User: How does a small protein grip a surface that mixes threonines, a methionine and aromatic rings with charged side chains? The target is a BlaI/MecI/CopY family transcriptional regulator from Propionibacteriaceae, and the design is an 83-residue minibinder.

Target: MPILGDLEHAVMDVLWARHAPTPVRDVHEELARGREIAYTTVMTVLDRLAKKGVVARQLDGRAWLYEPARSRLDLHVATVNEALDGLTDEERSEVLRRVVSEAPLVAAVGDA

Starting binder: SAEEALEEAMDKLEEVFNEIYELHEKGLGGDEEAVDSIAQALVDVYAAFGKPSPSKEELKRILRRIAAMDDDEESDFMEEYFQ

Predicted structure:
Amino acid sequence: MPILGDLEHAVMDVLWARHAPTPVRDVHEELARGREIAYTTVMTVLDRLAKKGVVARQLDGRAWLYEPARSRLDLHVATVNEALDGLTDEERSEVLRRVVSEAPLVAAVGDA
Amino acid sequence: SAEEALEEAMDKLEEVFNEIYELHEKGLGGDEEAVDSIAQALVDVYAAFGKPSPSKEELKRILRRIAAMDDDEESDFMEEYFQ
């Protein structure tokens, strides 16, 4: 899973803040407060996020509702794991050891 | 009212996009009934927004292409074609 782009991140921020399944119209309305954005662009981004497992969707009557399938932390973990794809277990462990040893504020960042 | 008409058009647009996404996900470009039905729905959406529609035959060709794309290609195509 690639790192989220600016627009994908903005969409996820809306969904994480809503705490409820959300229709495209509400996501678009919130994003449109801060930027010019086409309704079709929001639909396409949500579909892309759903295909990548970042959001879940369910049909409620005639409207699809979206909600996060991953927390912000989960997305960071998934991104790291994808970057390590193809490494042996030993290589993966060594990369992670180096990342931890280079993190200046691990206690301040961890688990939050 | 004009507001109600716009809402109905937006609902139809969302419904048609979801049908396109399903066509792509299930690889149904060879299902001519599905392709024809979605193409007609797209014509109706263009009309609901007062826009000139591509021909139904062009839309059918586009839908068959979309059904065969990988996920990244499909996402890029949808963003560009349906702006």

Model: It has to cover nonpolar surface without leaving buried polar groups unpaired. This binder approaches with helices 1 and 4. Each mutant is compared with the parent, meaning the best design so far. All structures and binding effects here are computed, and none is tested by experiment.

User: Is the binder with L to G at position 13 and Y to N at position 21 a downgrade from the parent?

Model: Yes, a predicted downgrade. In the parent's helix 1, L13 rests on target T40 and M43, while Y21 lies against target D47 and hydrogen-bonds to the backbone of M43 and T44. The mutant has no reliable bound structure. Both substitutions remove bulk, and glycine may loosen the helix, but their effects cannot be separated.

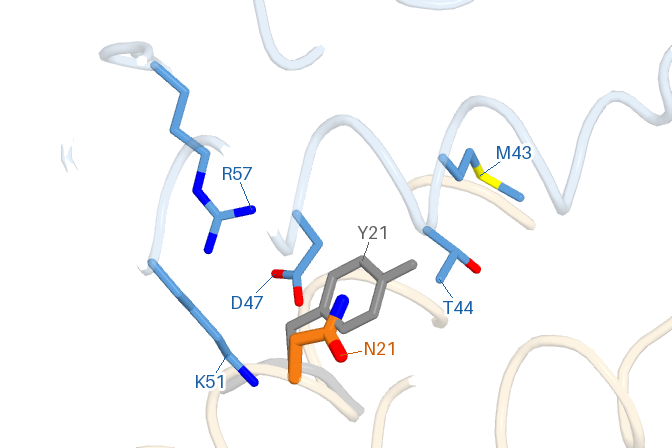
Y to N at binder position 21, with the old side chain gray, the new one orange, and target M43, T44 and D47 blue. Throughout, dashed lines are the polar contacts of just the one model drawn; some don't hold up in repeat predictions, and the text doesn't count them.

User: Does F to T at position 82 make binding tighter or looser?

Model: Looser, by prediction. Binder F82, in helix 4, makes a backbone hydrogen bond to target T40, and the mutant cannot be placed with confidence. Threonine could make that bond too, so the loss may reflect the missing ring or threonine's poorer fit in a helix.

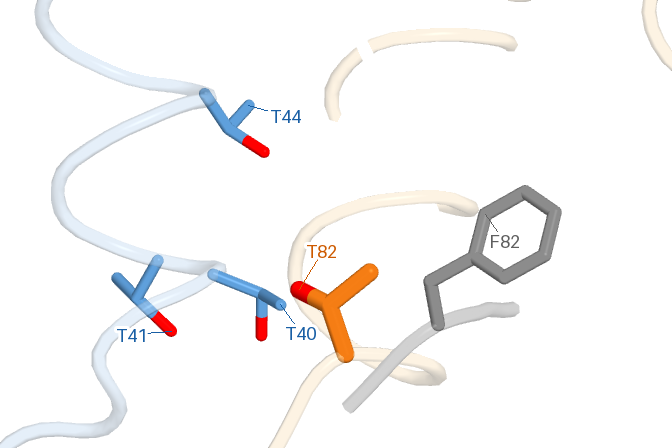
F to T at position 82, with target T40, T41 and T44.

User: How does E to R at position 79 compare with the parent?

Model: Its predicted affinity matches closely, and the parent stays. Binder E79 touches target T44 and forms a salt bridge with R48. The arginine only grazes target L7, T41 and V45, and binder L13 loses its contact with target T40. Tolerance of a charge reversal suggests that this salt bridge contributes little.

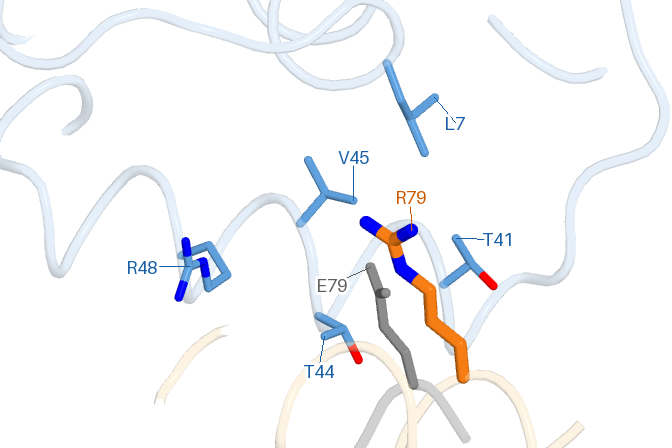
E to R at position 79, with target L7, T41, T44, V45 and R48.

User: Is binding better with Y to S at position 21 and E to D at position 79?

Model: No, it is predicted to be about the same, so neither is kept. Binder S21 trades the tyrosine's contacts for a hydrogen bond to target D47. Binder D79 leaves target T44 and R48 to touch and hydrogen-bond with T41, and binder E14 gains a hydrogen bond to target Y39. These new polar contacts may offset the lost ones.

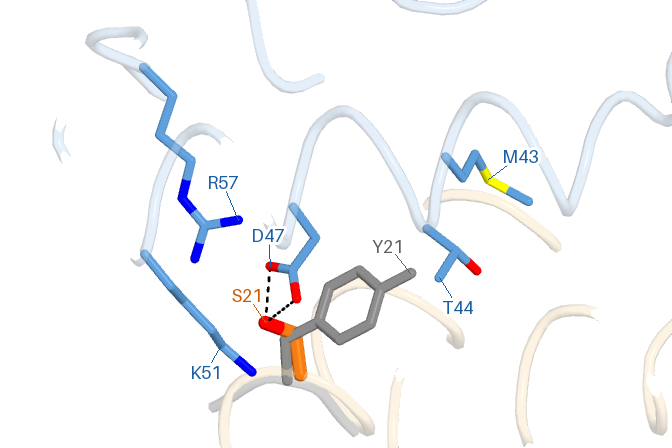
Y to S at position 21, with target M43, T44 and D47.

User: Should L to H at position 13 with F to H at position 17 count as a downgrade?

Model: Yes, the models rank it lower. Binder L13 and F17 sit a helical turn apart, both covering target T40 and M43, and no dependable complex emerges with the histidines. Polar rings probably suit the methionine and the threonine's methyl group less well, though either substitution could be responsible.

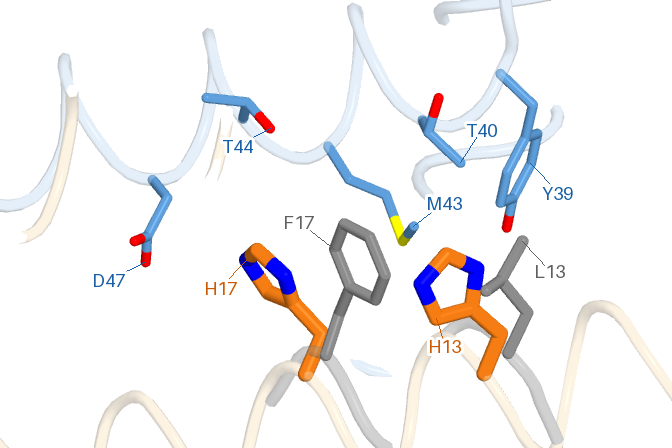
L to H at position 13 and F to H at position 17, with target Y39, T40 and M43.

User: With E in place of F at position 82, does the binder hold more tightly or more loosely?

Model: More loosely, the prediction says. The parent's backbone hydrogen bond to target T40 cannot be followed into the mutant, whose placement is uncertain. Glutamate suits helices better than threonine yet also loses, which points toward a need for the large nonpolar side chain.

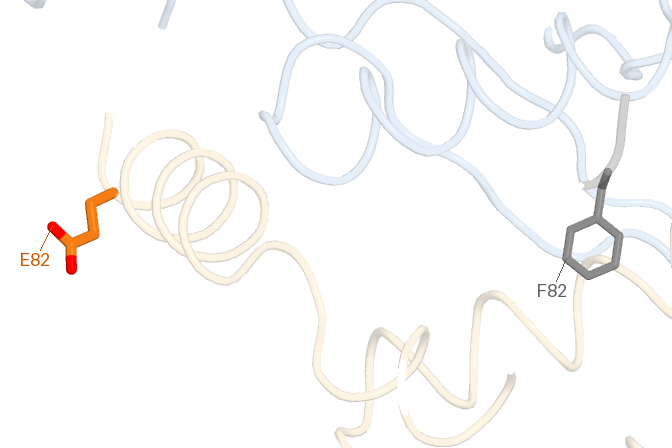
F to E at position 82, with the mutant overlaid on the parent's pose.

User: How does F to K at position 17 with E to F at position 74 compare?

Model: It falls short in predicted affinity, with no well-defined binding mode. In the parent, F17 covers target T40 and M43, while E74 pairs with target K51 but sits near the like-charged D47. Removing that repulsion may not repay losing the salt bridge and putting a charge on a nonpolar patch.

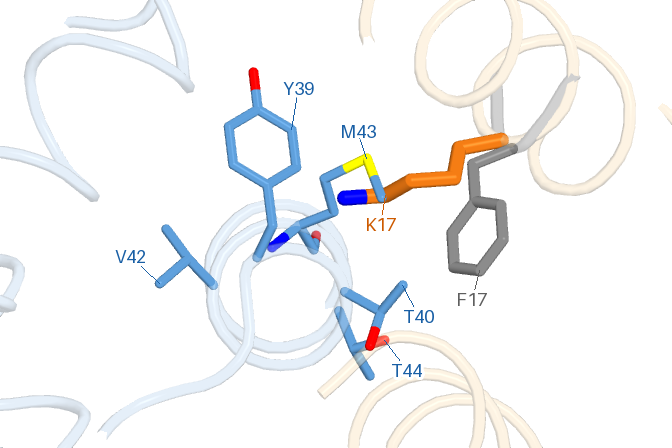
F to K at position 17, overlaid on the parent's pose, with target Y39, T40 and M43.

User: Does it bind better with M to H at position 78 and E to T at position 79?

Model: No, modeled binding is worse. Binder M78 only brushes target T44, and binder E79 contacts target T44 and R48. The mutant's contacts are too uncertain to explain the loss. Since position 79 tolerates arginine, the histidine is a suspect, but it is not tested alone.

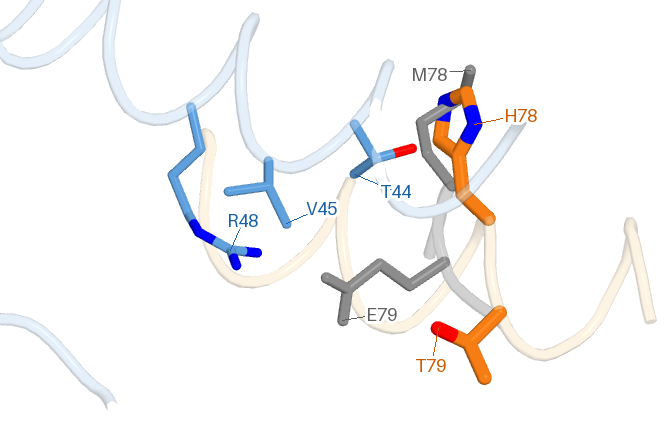
M to H at position 78 and E to T at position 79, overlaid on the parent's pose, with target T44, V45 and R48.

User: Is N to M at position 18 a downgrade?

Model: No, a large predicted upgrade, and this mutant becomes the parent. Binder N18, in helix 1, touches target W64, whereas methionine lies against both W64 and R57 on the target's strands. Its flexible, nonpolar chain probably fits the indole ring and the arginine's hydrocarbon stem better than a short amide, which is costly to strip of water.

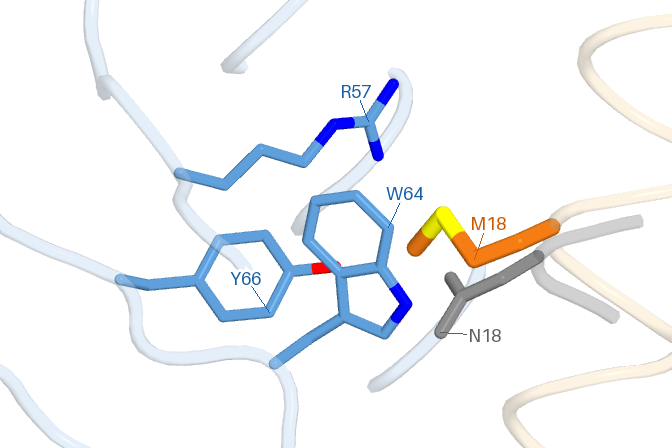
N to M at position 18, with target R57, W64 and Y66.

User: Do Y to N at position 21 and S to W at position 75 tighten or loosen binding?

Model: They are expected to loosen it greatly. In this parent, Y21 meets target D47 and hydrogen-bonds to the M43 backbone, while binder S75 hydrogen-bonds to target R48. The mutant finds no convincing position. Asparagine may leave a gap, and tryptophan may crowd a spot that fits serine.

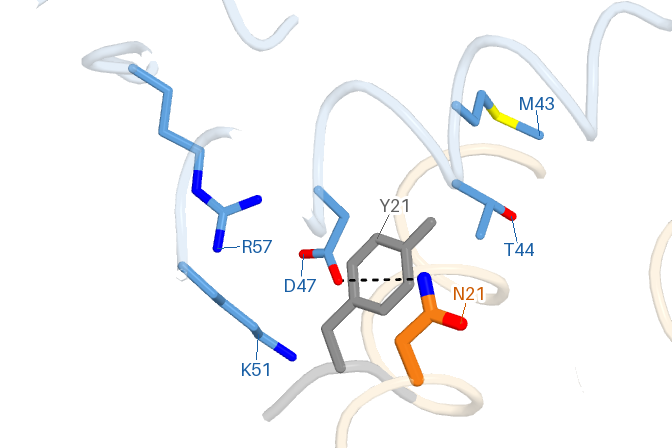
Y to N at position 21, with target M43, T44, D47 and K51.

User: How does M to I at position 10 with E to K at position 14 measure up?

Model: It falls far short of the parent in the predictions. Binder M10 leans on target Y39, and binder E14 on target V24 and M43, but the mutant's arrangement is unresolved. Lysine might be repelled by nearby target R25, and branched isoleucine might fit Y39 poorly.

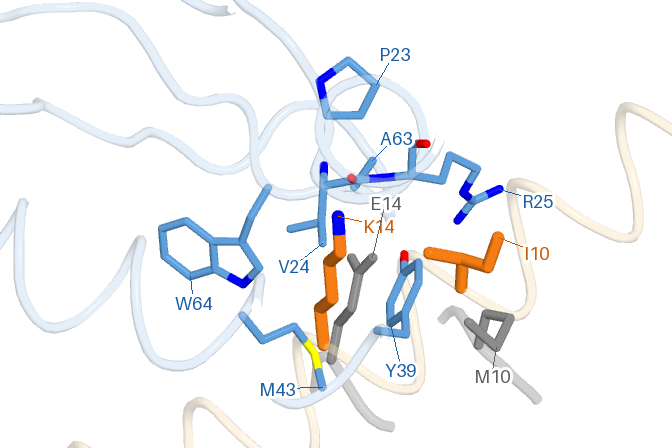
M to I at position 10 and E to K at position 14, overlaid on the parent's pose, with target V24, R25, Y39 and M43.

User: Does binding improve with D to L at position 76 and F to L at position 82?

Model: No, it is computed to be worse. Binder D76 forms a salt bridge with target R48, whereas L76 has no lasting contact. Binder L82 only skims target T40, without the backbone hydrogen bond of F82. Either loss could account for the result.

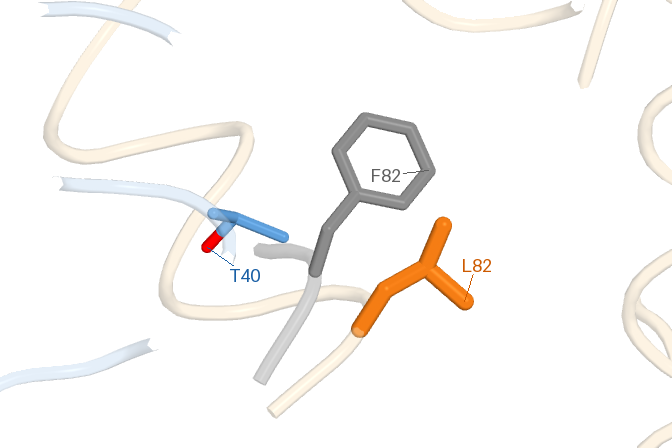
F to L at position 82 near target T40, with the parent overlaid on the mutant's pose.

User: Is E to D at position 14 with F to Y at position 17 a step down?

Model: Yes, a predicted step down. Binder D14 leaves target V24 and M43, forming a salt bridge with R25 and touching and hydrogen-bonding to Y39. Binder Y17 keeps the ring's place on target T40 and M43. Binder L13 also reaches target Y39, and binder H24 hydrogen-bonds to target K51. These gains do not explain the decline; lost packing at position 14 or a partly buried hydroxyl at 17 may outweigh them.

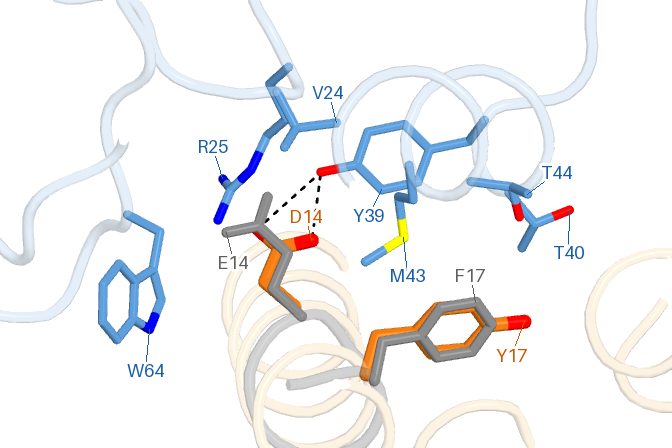
E to D at position 14 and F to Y at position 17, with target V24, R25, Y39, T40 and M43.

User: Does Y to F at position 21 give tighter or looser binding?

Model: Tighter in the models, so F21 joins M18 in the parent. The tyrosine touches target D47 and hydrogen-bonds to the M43 backbone. Phenylalanine gives up that bond but settles against target M43, T44 and D47, with a backbone hydrogen bond to K51. Binder H24 also gains a hydrogen bond to that lysine. Removing the hydroxyl seems to let the ring sit more snugly.

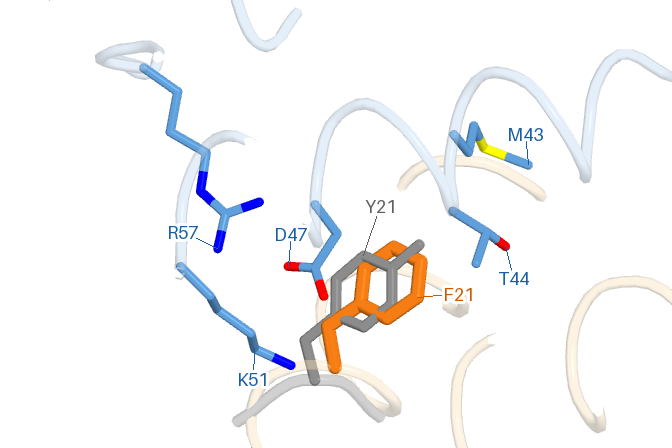
Y to F at position 21, with target M43, T44, D47 and K51.

User: Where does H to R at position 24 with F to S at position 82 stand against the parent?

Model: Far below it in predicted affinity, with no trustworthy bound arrangement. The parent's H24 hydrogen-bonds to target K51, and its F82 has the backbone bond to target T40. Arginine may repel the lysine, while serine removes the ring, as the other unfavorable mutants at position 82 do.

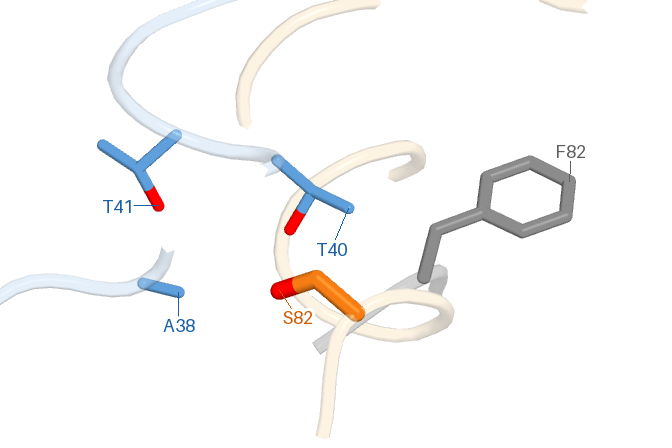
F to S at position 82, overlaid on the parent's pose, with target A38, T40 and T41.

User: Is binding better with M to Y at position 10 and E to I at position 79?

Model: Yes, predicted binding is better, and both are carried forward. Binder M10 contacts target Y39, whereas Y10 spans Y39 and R25, and binder L13 now reaches Y39 too. Binder I79 sits against target T41 and T44, as E79 does in the parent. The ring may add coverage and isoleucine may suit the threonine methyl groups, but neither can be credited alone.

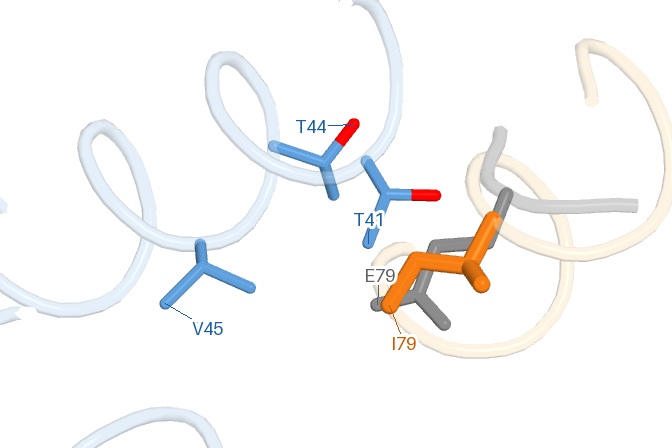
E to I at position 79, with target T41, T44 and V45.

User: Is D to E at position 71 a downgrade?

Model: No, essentially a lateral move in the predictions, so D71 stays. Its salt bridge with target R48 disappears, and the longer glutamate finds no steady partner. Binder D72 also pairs with R48 in the parent, which may make this bridge dispensable.

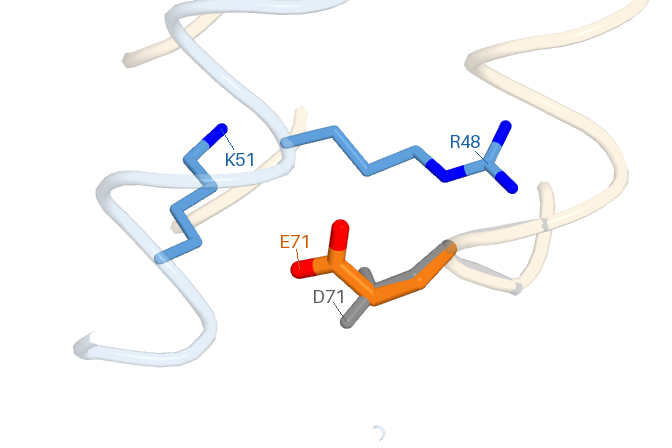
D to E at position 71, with target R48 and K51.

User: Does F to L at position 21 bind more tightly or more loosely?

Model: More loosely, as modeled, so F21 stays. Leucine keeps the contact with target D47 but loses M43 and T44. Binder F17 shifts from target T40 to T44, binder M78 leaves T44, and binder D72 loses target R48, although binder E74 gains a salt bridge with target K51. Leucine apparently cannot cover the same surface as the ring.

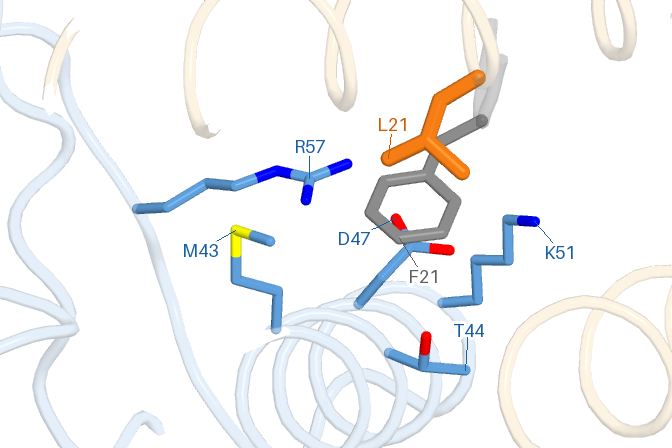
F to L at position 21, with target M43, T44 and D47.

User: Which design is best overall?

Model: The one with M to Y at position 10, N to M at 18, Y to F at 21 and E to I at 79. It has a confidently modeled interface and is predicted to bind far better than the start.

Its sequence: SAEEALEEAYDKLEEVFMEIFELHEKGLGGDEEAVDSIAQALVDVYAAFGKPSPSKEELKRILRRIAAMDDDEESDFMIEYFQ

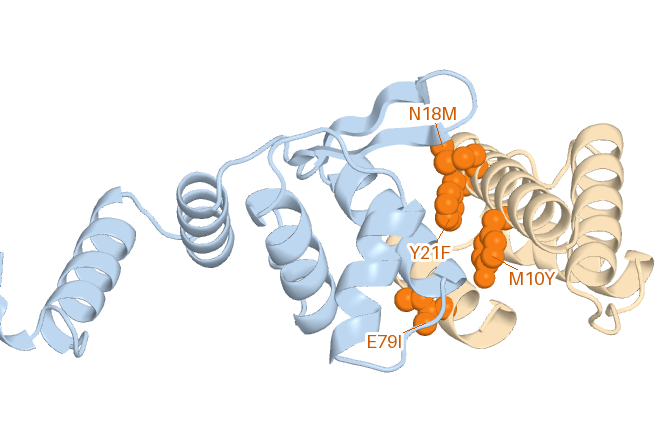
The whole complex, with the target pale blue, the binder pale orange and the side chains that differ from the start as orange spheres.

User: What does this target want from a binder?

Model: The predictions favor a largely nonpolar face on helix 1, with L13 and F17 over target T40 and M43. The clearest preferences, each isolated by a single substitution, are methionine at 18 against target R57 and W64, phenylalanine at 21 across target M43, T44 and D47, and, in helix 4, phenylalanine at 82 beside target T40. Tyrosine at 10, on target R25 and Y39, and isoleucine at 79, on target T41 and T44, are favored as a pair.

Around this core, the favored binder keeps E14 against target M43, H24 bonded to target K51, and aspartates near target R48, although individual salt bridges to R48 appear expendable. The predictions argue against polar replacements at 82 and leucine at 21. Less certainly, because the evidence comes from paired substitutions, they also discourage glycine or histidine at 13, polar groups at 17, and positive charges at 14 or 24.